The target is a bacterial NlpC/P60 family protein.

Target sequence: MVIDTALAQLGKPYVWAGAGPNVYDCSGLTQFAYRAAGITLPHSSRMQSTMGVPVDRAHLQPGDLVFYYSPVGHVGIYLGDGLMVHAPTSGDVVRVASIDMWGYNTARRLV

Starting nanobody, numbered sequentially along the chain: QVQLQESGGGLVQPGGSLRLSCAASGTDHGLDFMGWYRQAPGKERELVASILGKRSRRYAESVEGRFTISRDNVKNTLYLQMNSLKPEDTAMYYCRDLLTLSWGQGTQVTVSS

In silico complex, binder last:
């Protein structure tokens, strides 16, 4: 449900402070996707990075949130096979990307 | 440049089956990141099935156990086998390359009660 909701947003523009249904920033995409599962997330990647239980990178499962930078400033939704869906930055769109991006910080499991 | 063309839609009775095809051209990635979406009247497009890499296949809860996504890399064609069709499956069905974000034109599936 979360992953399918997030993948339905592919191609929609990144807009700072966006939280759906038409535009997203990084934490707005995760907020929108988890709302479909009945889970309310704050619209802040830093706040999201303190929720749920920590998950080692080697034990990621589809749906886990992956966080970047120190302090945390970016979040994506893990898809499996080293891939995530995320809203990357201004001028871009919601897209699939490798989790092997600079600045990997932590991961969280909310379900 | 990726081009996607769906076919195989039509009118079926409840409980019937259809197989949708999506002919792809202009891609070398082996159809490793593909999705089937649908859009019912008055609703947003929703993802119903996806291939995410070599082993991962995902399905929306509403279609799990009834729909099967598959591919033929020789023919460069993505498939959606739809069994036990219900009136709520009525929608325009689209294939999509999840890496390039390219859409097909869609094929209509109508399940009449």
């Amino acid at each position: 449900m979360v992953i399918d909701t997030a993948l339905a947003q592919l191609g929609k523009p990144y807009v700072w402070a966006g939280a759906g249904p038409n535009v997203y920033d990084c934490s707005g995409l995760t907020q929108f996707a988890y709302r479909a599962a009945g889970i309310t997330l704050p619209h802040s990647s830093r706040m999201q990075s303190t929720m749920g239980v920590p998950v080692d990178r080697a034990h990621l499962q589809p749906g886990d949130l992956v966080f970047y930078y120190s302090p945390v400033g970016h979040v994506g939704i893990y898809l499996g096979d080293g891939l995530m869906v995320h809203a990357p930055t201004s001028g871009d769109v919601v897209r699939v990307a490798s989790i092997d991006m600079w600045g990997y910080n932590t991961a969280r499991r909310l379900v | 440049q990726v081009q996607l063309q769906e076919s195989g839609g039509g009118l079926v009775q409840p409980g019937g089956s259809l197989r949708l095809s999506c002919a792809a051209s202009g891609t070398d990635h082996g159809l490793d990141f593909m999705g089937w979406y649908r859009q019912a009247p008055g609703k947003e497009r929703e993802l119903v099935a996806s291939i995410l890499g070599k082993r991962s296949r995902r399905y929306a809860e509403s279609v799990e156990g009834r729909f099967t996504i598959s591919r033929d890399n020789v023919k460069n064609t993505l498939y959606l086998q739809m069994n036990s069709l219900k009136p709520e499956d009525t929608a325009m069905y689209y294939c999509r390359d999840l890496l390039t974000l390219s859409w097909g034109q869609g094929t209509q599936v109508t399940v009449s009660s």

Every structure and binding outcome here was computed, not measured.

Leu98Met left predicted engagement of the target essentially unchanged. This CDR3 leucine had rested against the target's Leu10, and the longer, more flexible methionine reached Leu7 as well. The extra hydrophobic contact brought no clear benefit, so the starting design remained the template, the best design so far.

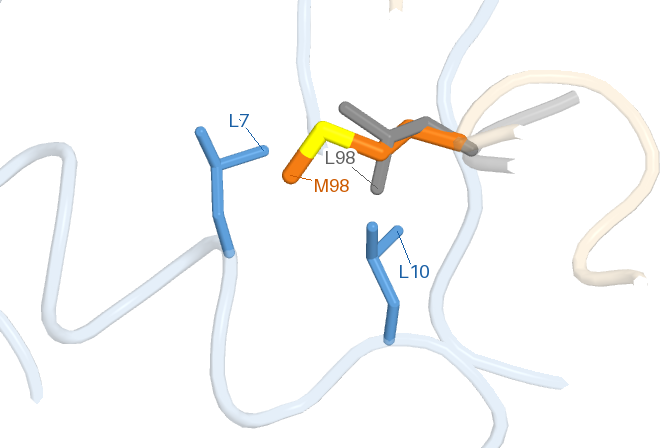
Leu98Met beside the target's Leu7 and Leu10, with the old side chain in gray, the new one in orange and target residues in blue. Dashes in these pictures mark polar contacts in a single prediction; the text goes by what most predictions agree on, which may be fewer bonds.

The Ser56Tyr/Arg96Met/Leu101Asn mutant was expected to bind about as strongly as the template. In CDR3, Met96 still touched the target's Leu10 but lacked arginine's hydrogen bond to its backbone, while Asn101 traded Leu10 contact for a hydrogen bond to the target's Val94 backbone. In CDR2, Tyr56 reached the target's Pro62, and Lys54 gained a backbone hydrogen bond with its Asp81. Gains and losses may have cancelled, and none of the swaps was kept.

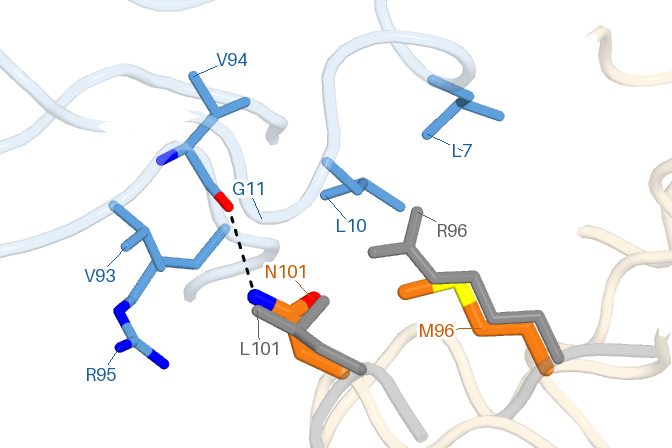
Arg96Met and Leu101Asn near target residues including Leu10 and Val94.

The effect of Arg58His/Leu98Phe/Leu101Pro was to reduce predicted engagement. The binder's Arg58 had touched the target's Ile3 and formed a salt bridge with Asp4, which the shorter, mostly neutral histidine would struggle to reproduce. Both replaced leucines had met the target's Leu10. The mutant could not be placed reliably, and no single swap could be blamed.

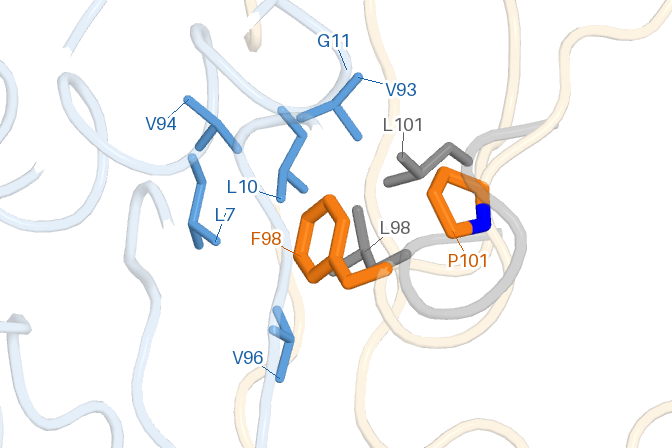
Leu98Phe and Leu101Pro near target residues including Leu7, Leu10 and Val96.

The Tyr59Lys mutant was predicted to bind about as well as the template and was set aside. Tyrosine and lysine alike only grazed the target's Asp4, so the new positive charge in CDR2 apparently sat too far away to help.

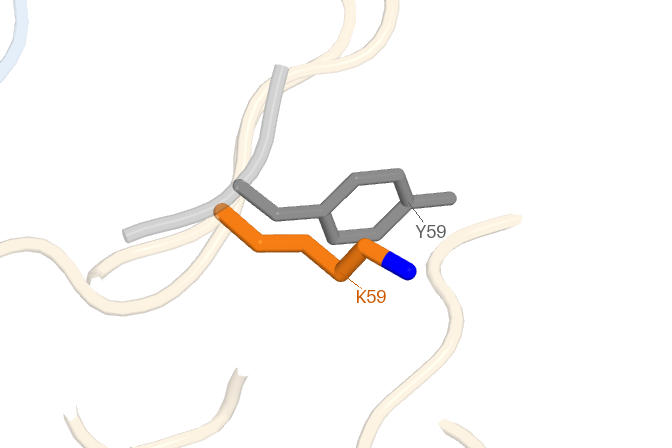
Tyr59Lys, with no target residue close enough to be drawn.

Bearing Lys54Leu, the binder was expected to hold the target less strongly, and its position became uncertain. The CDR2 lysine had made only marginal contact with the target's Asp81. Leucine may have removed a loose attraction between opposite charges, though so faint a contact explains little.

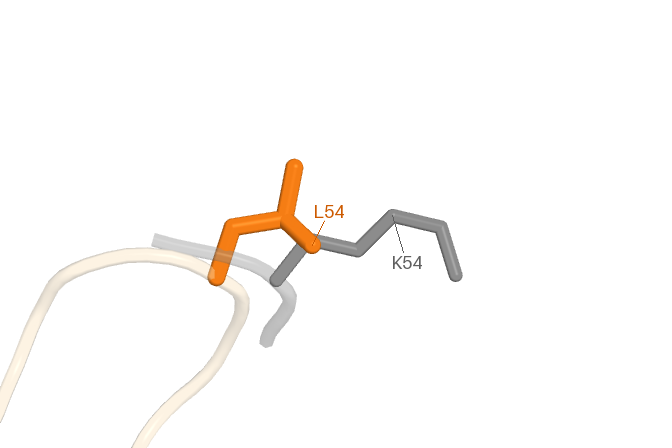
Lys54Leu, with no target residue near enough to appear.

Introducing Leu52Tyr brought a steep decline in predicted binding. The CDR2 leucine had nestled against Leu7 on a target helix, and the mutant had no dependable placement. A large, rigid ring with a polar tip was plausibly a poor match for a spot that suited leucine's shape.

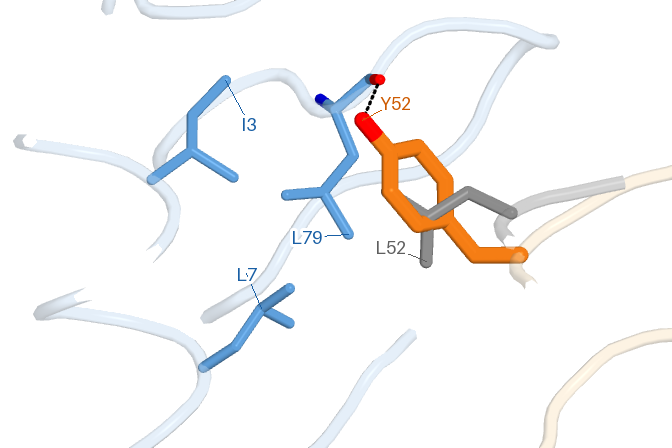
Leu52Tyr beside the target's Ile3, Leu7 and Leu79.

The outcome of Gly53Glu was a loss of predicted engagement. This CDR2 glycine had just brushed the target's Asp81, so glutamate may have brought like charges together. With the mutant's binding geometry unresolved, that remained an inference.

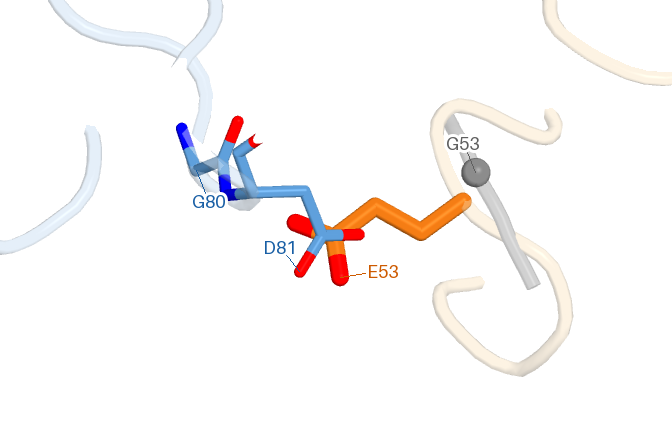
Gly53Glu laid onto the earlier design's pose, near the target's Gly80 and Asp81.

The Gly53Asn/Arg96Leu/Leu98Met mutant was predicted to bind far more strongly, and it became the template. Neutral Asn53 lay at the fringe of the target's Asp81. Leu96 gave up the hydrogen bond to the target's Leu10 backbone but stayed against that residue, while Met98 spanned Leu7 and Leu10. Elsewhere, the binder's Leu47, Arg58 and Leu101 gained close contact with the target's Ala8, Asp4 and Arg95, respectively.

An uncharged CDR3 cluster may have suited the greasy patch around the target's Leu10. Leu98Met had done little alone, which pointed to the other swaps or to the combination without settling the credit.

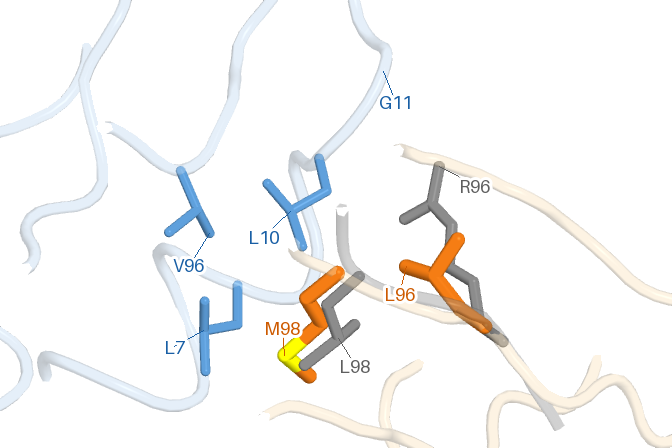
Arg96Leu and Leu98Met with the target's Leu7, Leu10, Gly11 and Val96.

The effect of Ser56Asn was to improve predicted engagement, and the swap was carried forward. Serine had made no consistent contact, whereas asparagine skimmed the target's Pro62 and Leu79. Such light touches hardly explained the gain, and a subtle adjustment of CDR2 may have contributed.

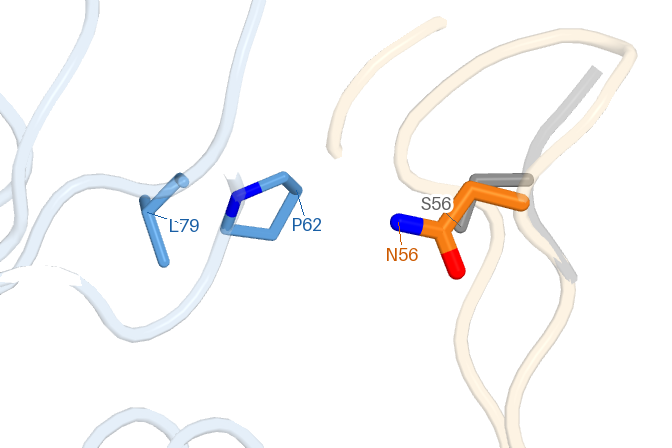
Ser56Asn near the target's Pro62 and Leu79.

The Ser50Tyr/Arg58Tyr/Leu101Ile mutant was predicted to bind far worse than the template, with no trustworthy docking position. Tyr50 added bulk where serine had only skirted the target's Asp4, and Tyr58 could not supply arginine's salt bridge to that aspartate. Ile101 reshaped a side chain that had met the target's Leu10 and Arg95. Any of these could have mattered.

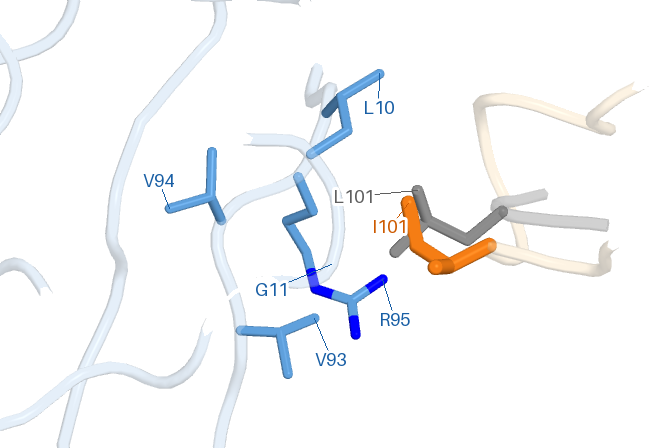
Leu101Ile near target residues including Leu10 and Arg95.

Bearing Leu52Val, the binder was expected to grip the target much less strongly. Leucine's firm contact with the target's Leu7 dwindled to faint touches on Leu7 and Leu79, and the template's hydrogen bond from Asn53 to the target's Asp81 disappeared. Valine was probably too short. Together with the tyrosine result, this suggested that position 52 needed a close fit in size and shape.

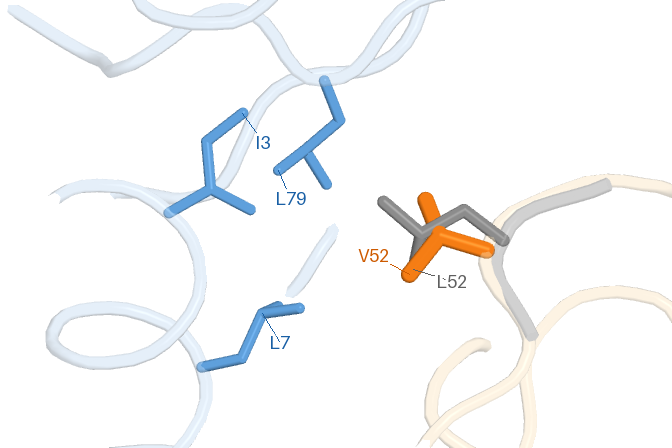
Leu52Val with the target's Ile3, Leu7 and Leu79.

Introducing Phe33Leu produced no real shift in predicted binding, and the template stood. The CDR1 phenylalanine had covered the target's Leu79 and Leu83, while leucine retained only Leu83. The binder's Leu99 also lost touch with the target's Val96. Even so, an aromatic ring seemed dispensable here.

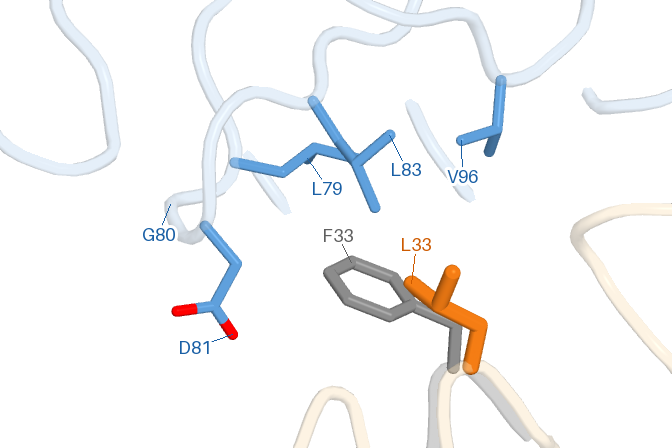
Phe33Leu near target residues including Leu79, Leu83 and Val96.

The outcome of Phe33Ile was a loss in predicted engagement. Like leucine, isoleucine kept the target's Leu83 and let go of Leu79, so that change could not explain the difference. This time, though, the binder's Leu47 and Arg58 lost their close fit against the target's Ala8 and Asp4. Isoleucine branches nearer the backbone, which may have nudged the binder out of its preferred seating.

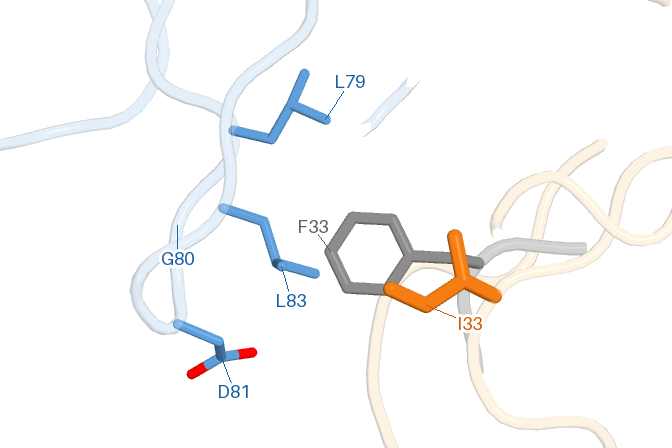
Phe33Ile beside the target's Leu79, Gly80, Asp81 and Leu83.

The Tyr59Pro mutant was predicted to bind more strongly, and it took over as the template. Proline made no lasting target contact, dropping even tyrosine's glancing one with Asp4, but the interface rearranged. The binder's Arg57 now lay against the target's Ile3 and paired with Asp4, as Arg58 withdrew from both. Asn53 moved its hydrogen bond from the target's Asp81 to the Leu79 backbone, and Phe33 added contact with Asp81. Proline restricts backbone geometry, so it may have acted by reshaping CDR2.

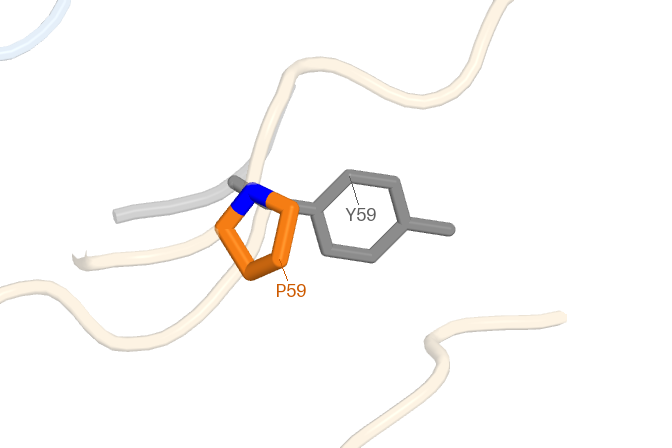
Tyr59Pro, with no target residue within drawing range.

The effect of Ser50Asp/Leu52Ile/Leu99Phe was to reduce predicted engagement sharply, leaving the mutant's placement unclear. Asp50 put a negative charge at a position near the target's Asp4. Ile52 altered the shape of a residue fitted against the target's Leu7 and Leu79, and Phe99 enlarged one that had touched its Val96. Repulsion and poor fit were both plausible, but could not be separated.

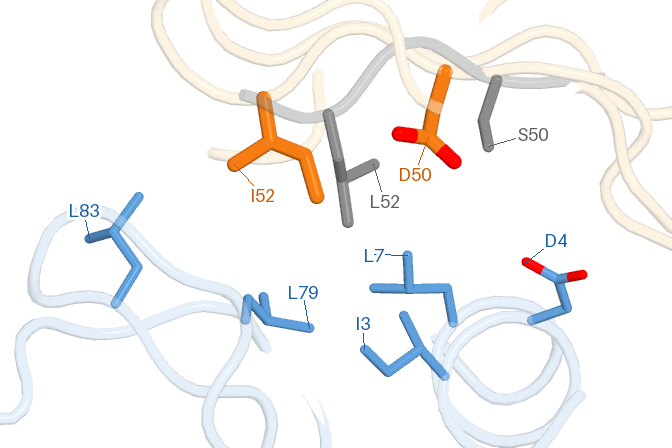
Ser50Asp and Leu52Ile near target residues including Asp4, Leu7 and Leu79.

The Asn53His/Arg57Lys/Leu99Pro mutant was predicted to bind worse than the template. His53 leaned on the target's Asp81 in place of asparagine's hydrogen bond to Leu79 and contact with Gly80. Lys57 drifted from the target's Ile3 and Asp4, although Arg58 stepped back in and restored a salt bridge. In CDR3, Pro99 only grazed the target's Leu83 and Val96, and Leu101 lost its Arg95. A new contact between the binder's His29 and the target's Leu83 apparently could not make up the difference.

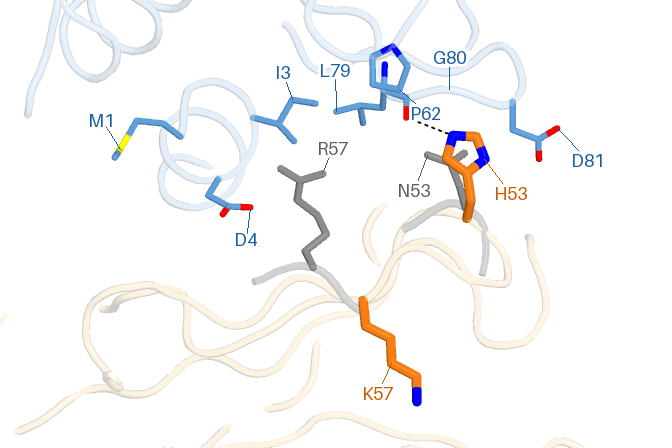
Asn53His and Arg57Lys near target residues including Ile3, Asp4, Leu79 and Asp81.

Bearing Leu101Tyr, the binder was expected to engage the target less strongly. Tyrosine stayed on the target's Leu10 but exchanged Arg95 for Gly11. The binder's Leu96 lost its own hold on Leu10, although Leu99 picked up the target's Leu83. The larger ring may have unsettled the neighboring CDR3 side chains.

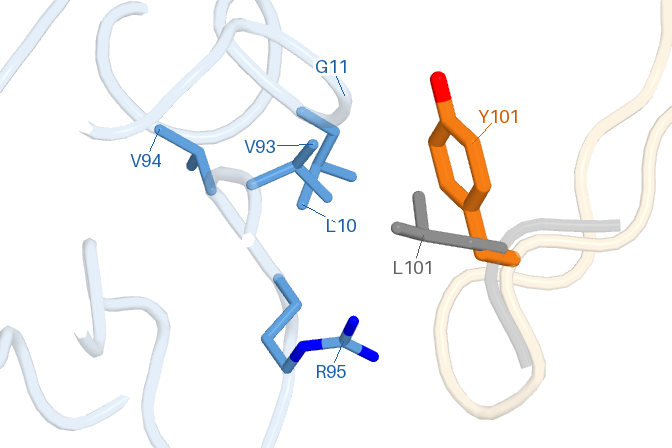
Leu101Tyr near target residues including Leu10, Gly11 and Arg95.

Introducing Phe33Leu/Asn53Asp/Leu101Tyr caused a large drop in predicted binding, and no reliable complex emerged. Leu33 had been tolerated in an earlier template, though the phenylalanine now touched the target's Asp81 too, and Tyr101 had already hurt on its own. Asp53 may have added to the cost, since it lacks the amide that can donate a hydrogen bond to the target's Leu79 backbone and carries a negative charge near its Asp81.

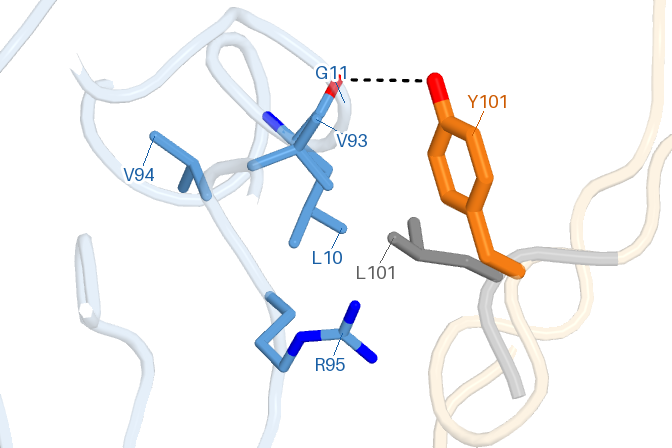
Leu101Tyr among the target's Leu10, Gly11, Val93, Val94 and Arg95.

The outcome of Leu52Ile/Asn53Gly/Met98Leu was a heavy loss of predicted engagement. Ile52 still met the target's Leu7 and Leu79, but Gly53 gave up the Leu79 hydrogen bond and the Gly80 contact. Leu98 left the target's Leu7 and only brushed Leu10 and Val96. The binder's Phe33 and Leu96 also slipped off the target's Leu79 and Leu10, respectively. Even relief of the close like-charge pairing between the binder's Asp32 and the target's Asp81 did not offset what looked like a general loosening.

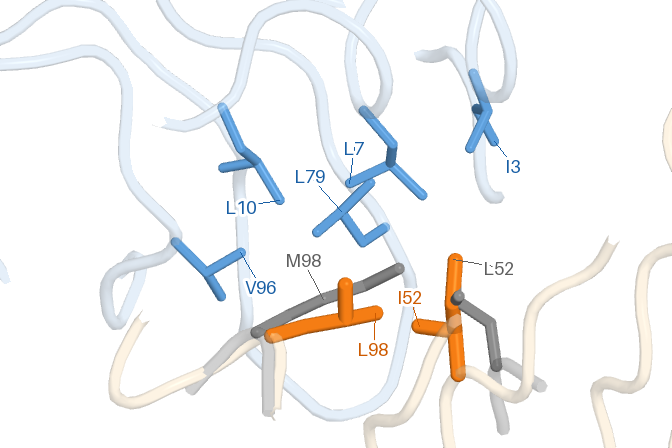
Leu52Ile and Met98Leu near target residues including Leu7, Leu10 and Leu79.

The best design overall carried Gly53Asn/Ser56Asn/Tyr59Pro/Arg96Leu/Leu98Met. It was predicted to bind far better than the starting nanobody, with a confidently modelled interface.

Final sequence: QVQLQESGGGLVQPGGSLRLSCAASGTDHGLDFMGWYRQAPGKERELVASILNKRNRRPAESVEGRFTISRDNVKNTLYLQMNSLKPEDTAMYYCLDMLTLSWGQGTQVTVSS

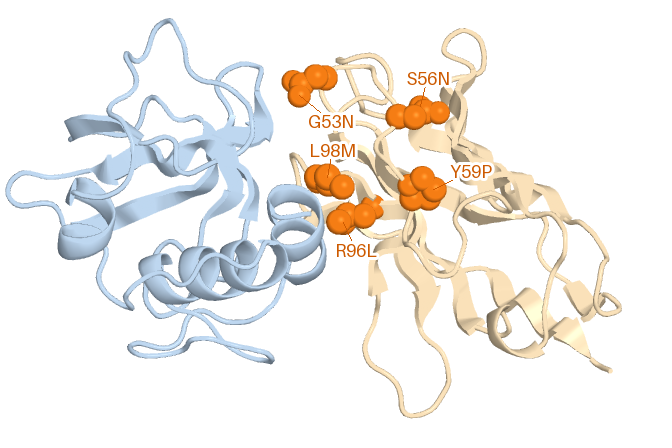
The whole final complex, with the target in pale blue, the binder in pale orange and side chains that differ from the start as orange spheres.

For this target, the predictions favored closely fitted hydrophobic side chains over two neighboring surfaces. Around the target's Leu7 and Leu10, the binder's Leu96, Met98 and Leu101 formed a cluster, with Leu99 reaching the target's Val96. Toward the target's Leu79 and Leu83, the preferred binder residues were Leu52, which bridged Leu7 and Leu79 and looked especially sensitive to shape, and Phe33, for which leucine had been a workable substitute.

The favored polar contacts were a neutral hydrogen bond from the binder's Asn53 to the target's Leu79 backbone and a CDR2 arginine, finally Arg57, paired with the target's Asp4. Asn56 and Pro59 appeared to help with little or no direct contact. The framework contributed throughout, although it was never varied: Tyr37 hydrogen-bonded to the target's Leu7 backbone, Glu44 paired with its Lys12, and Leu47 ended up against its Asp4 and Ala8.

The predictions argued against tyrosine or valine at binder position 52, isoleucine at 33, tyrosine at 101 and leucine in place of Lys54. They also disfavored added negative charge near the target's Asp81 and, less certainly because that swap never came alone, near its Asp4.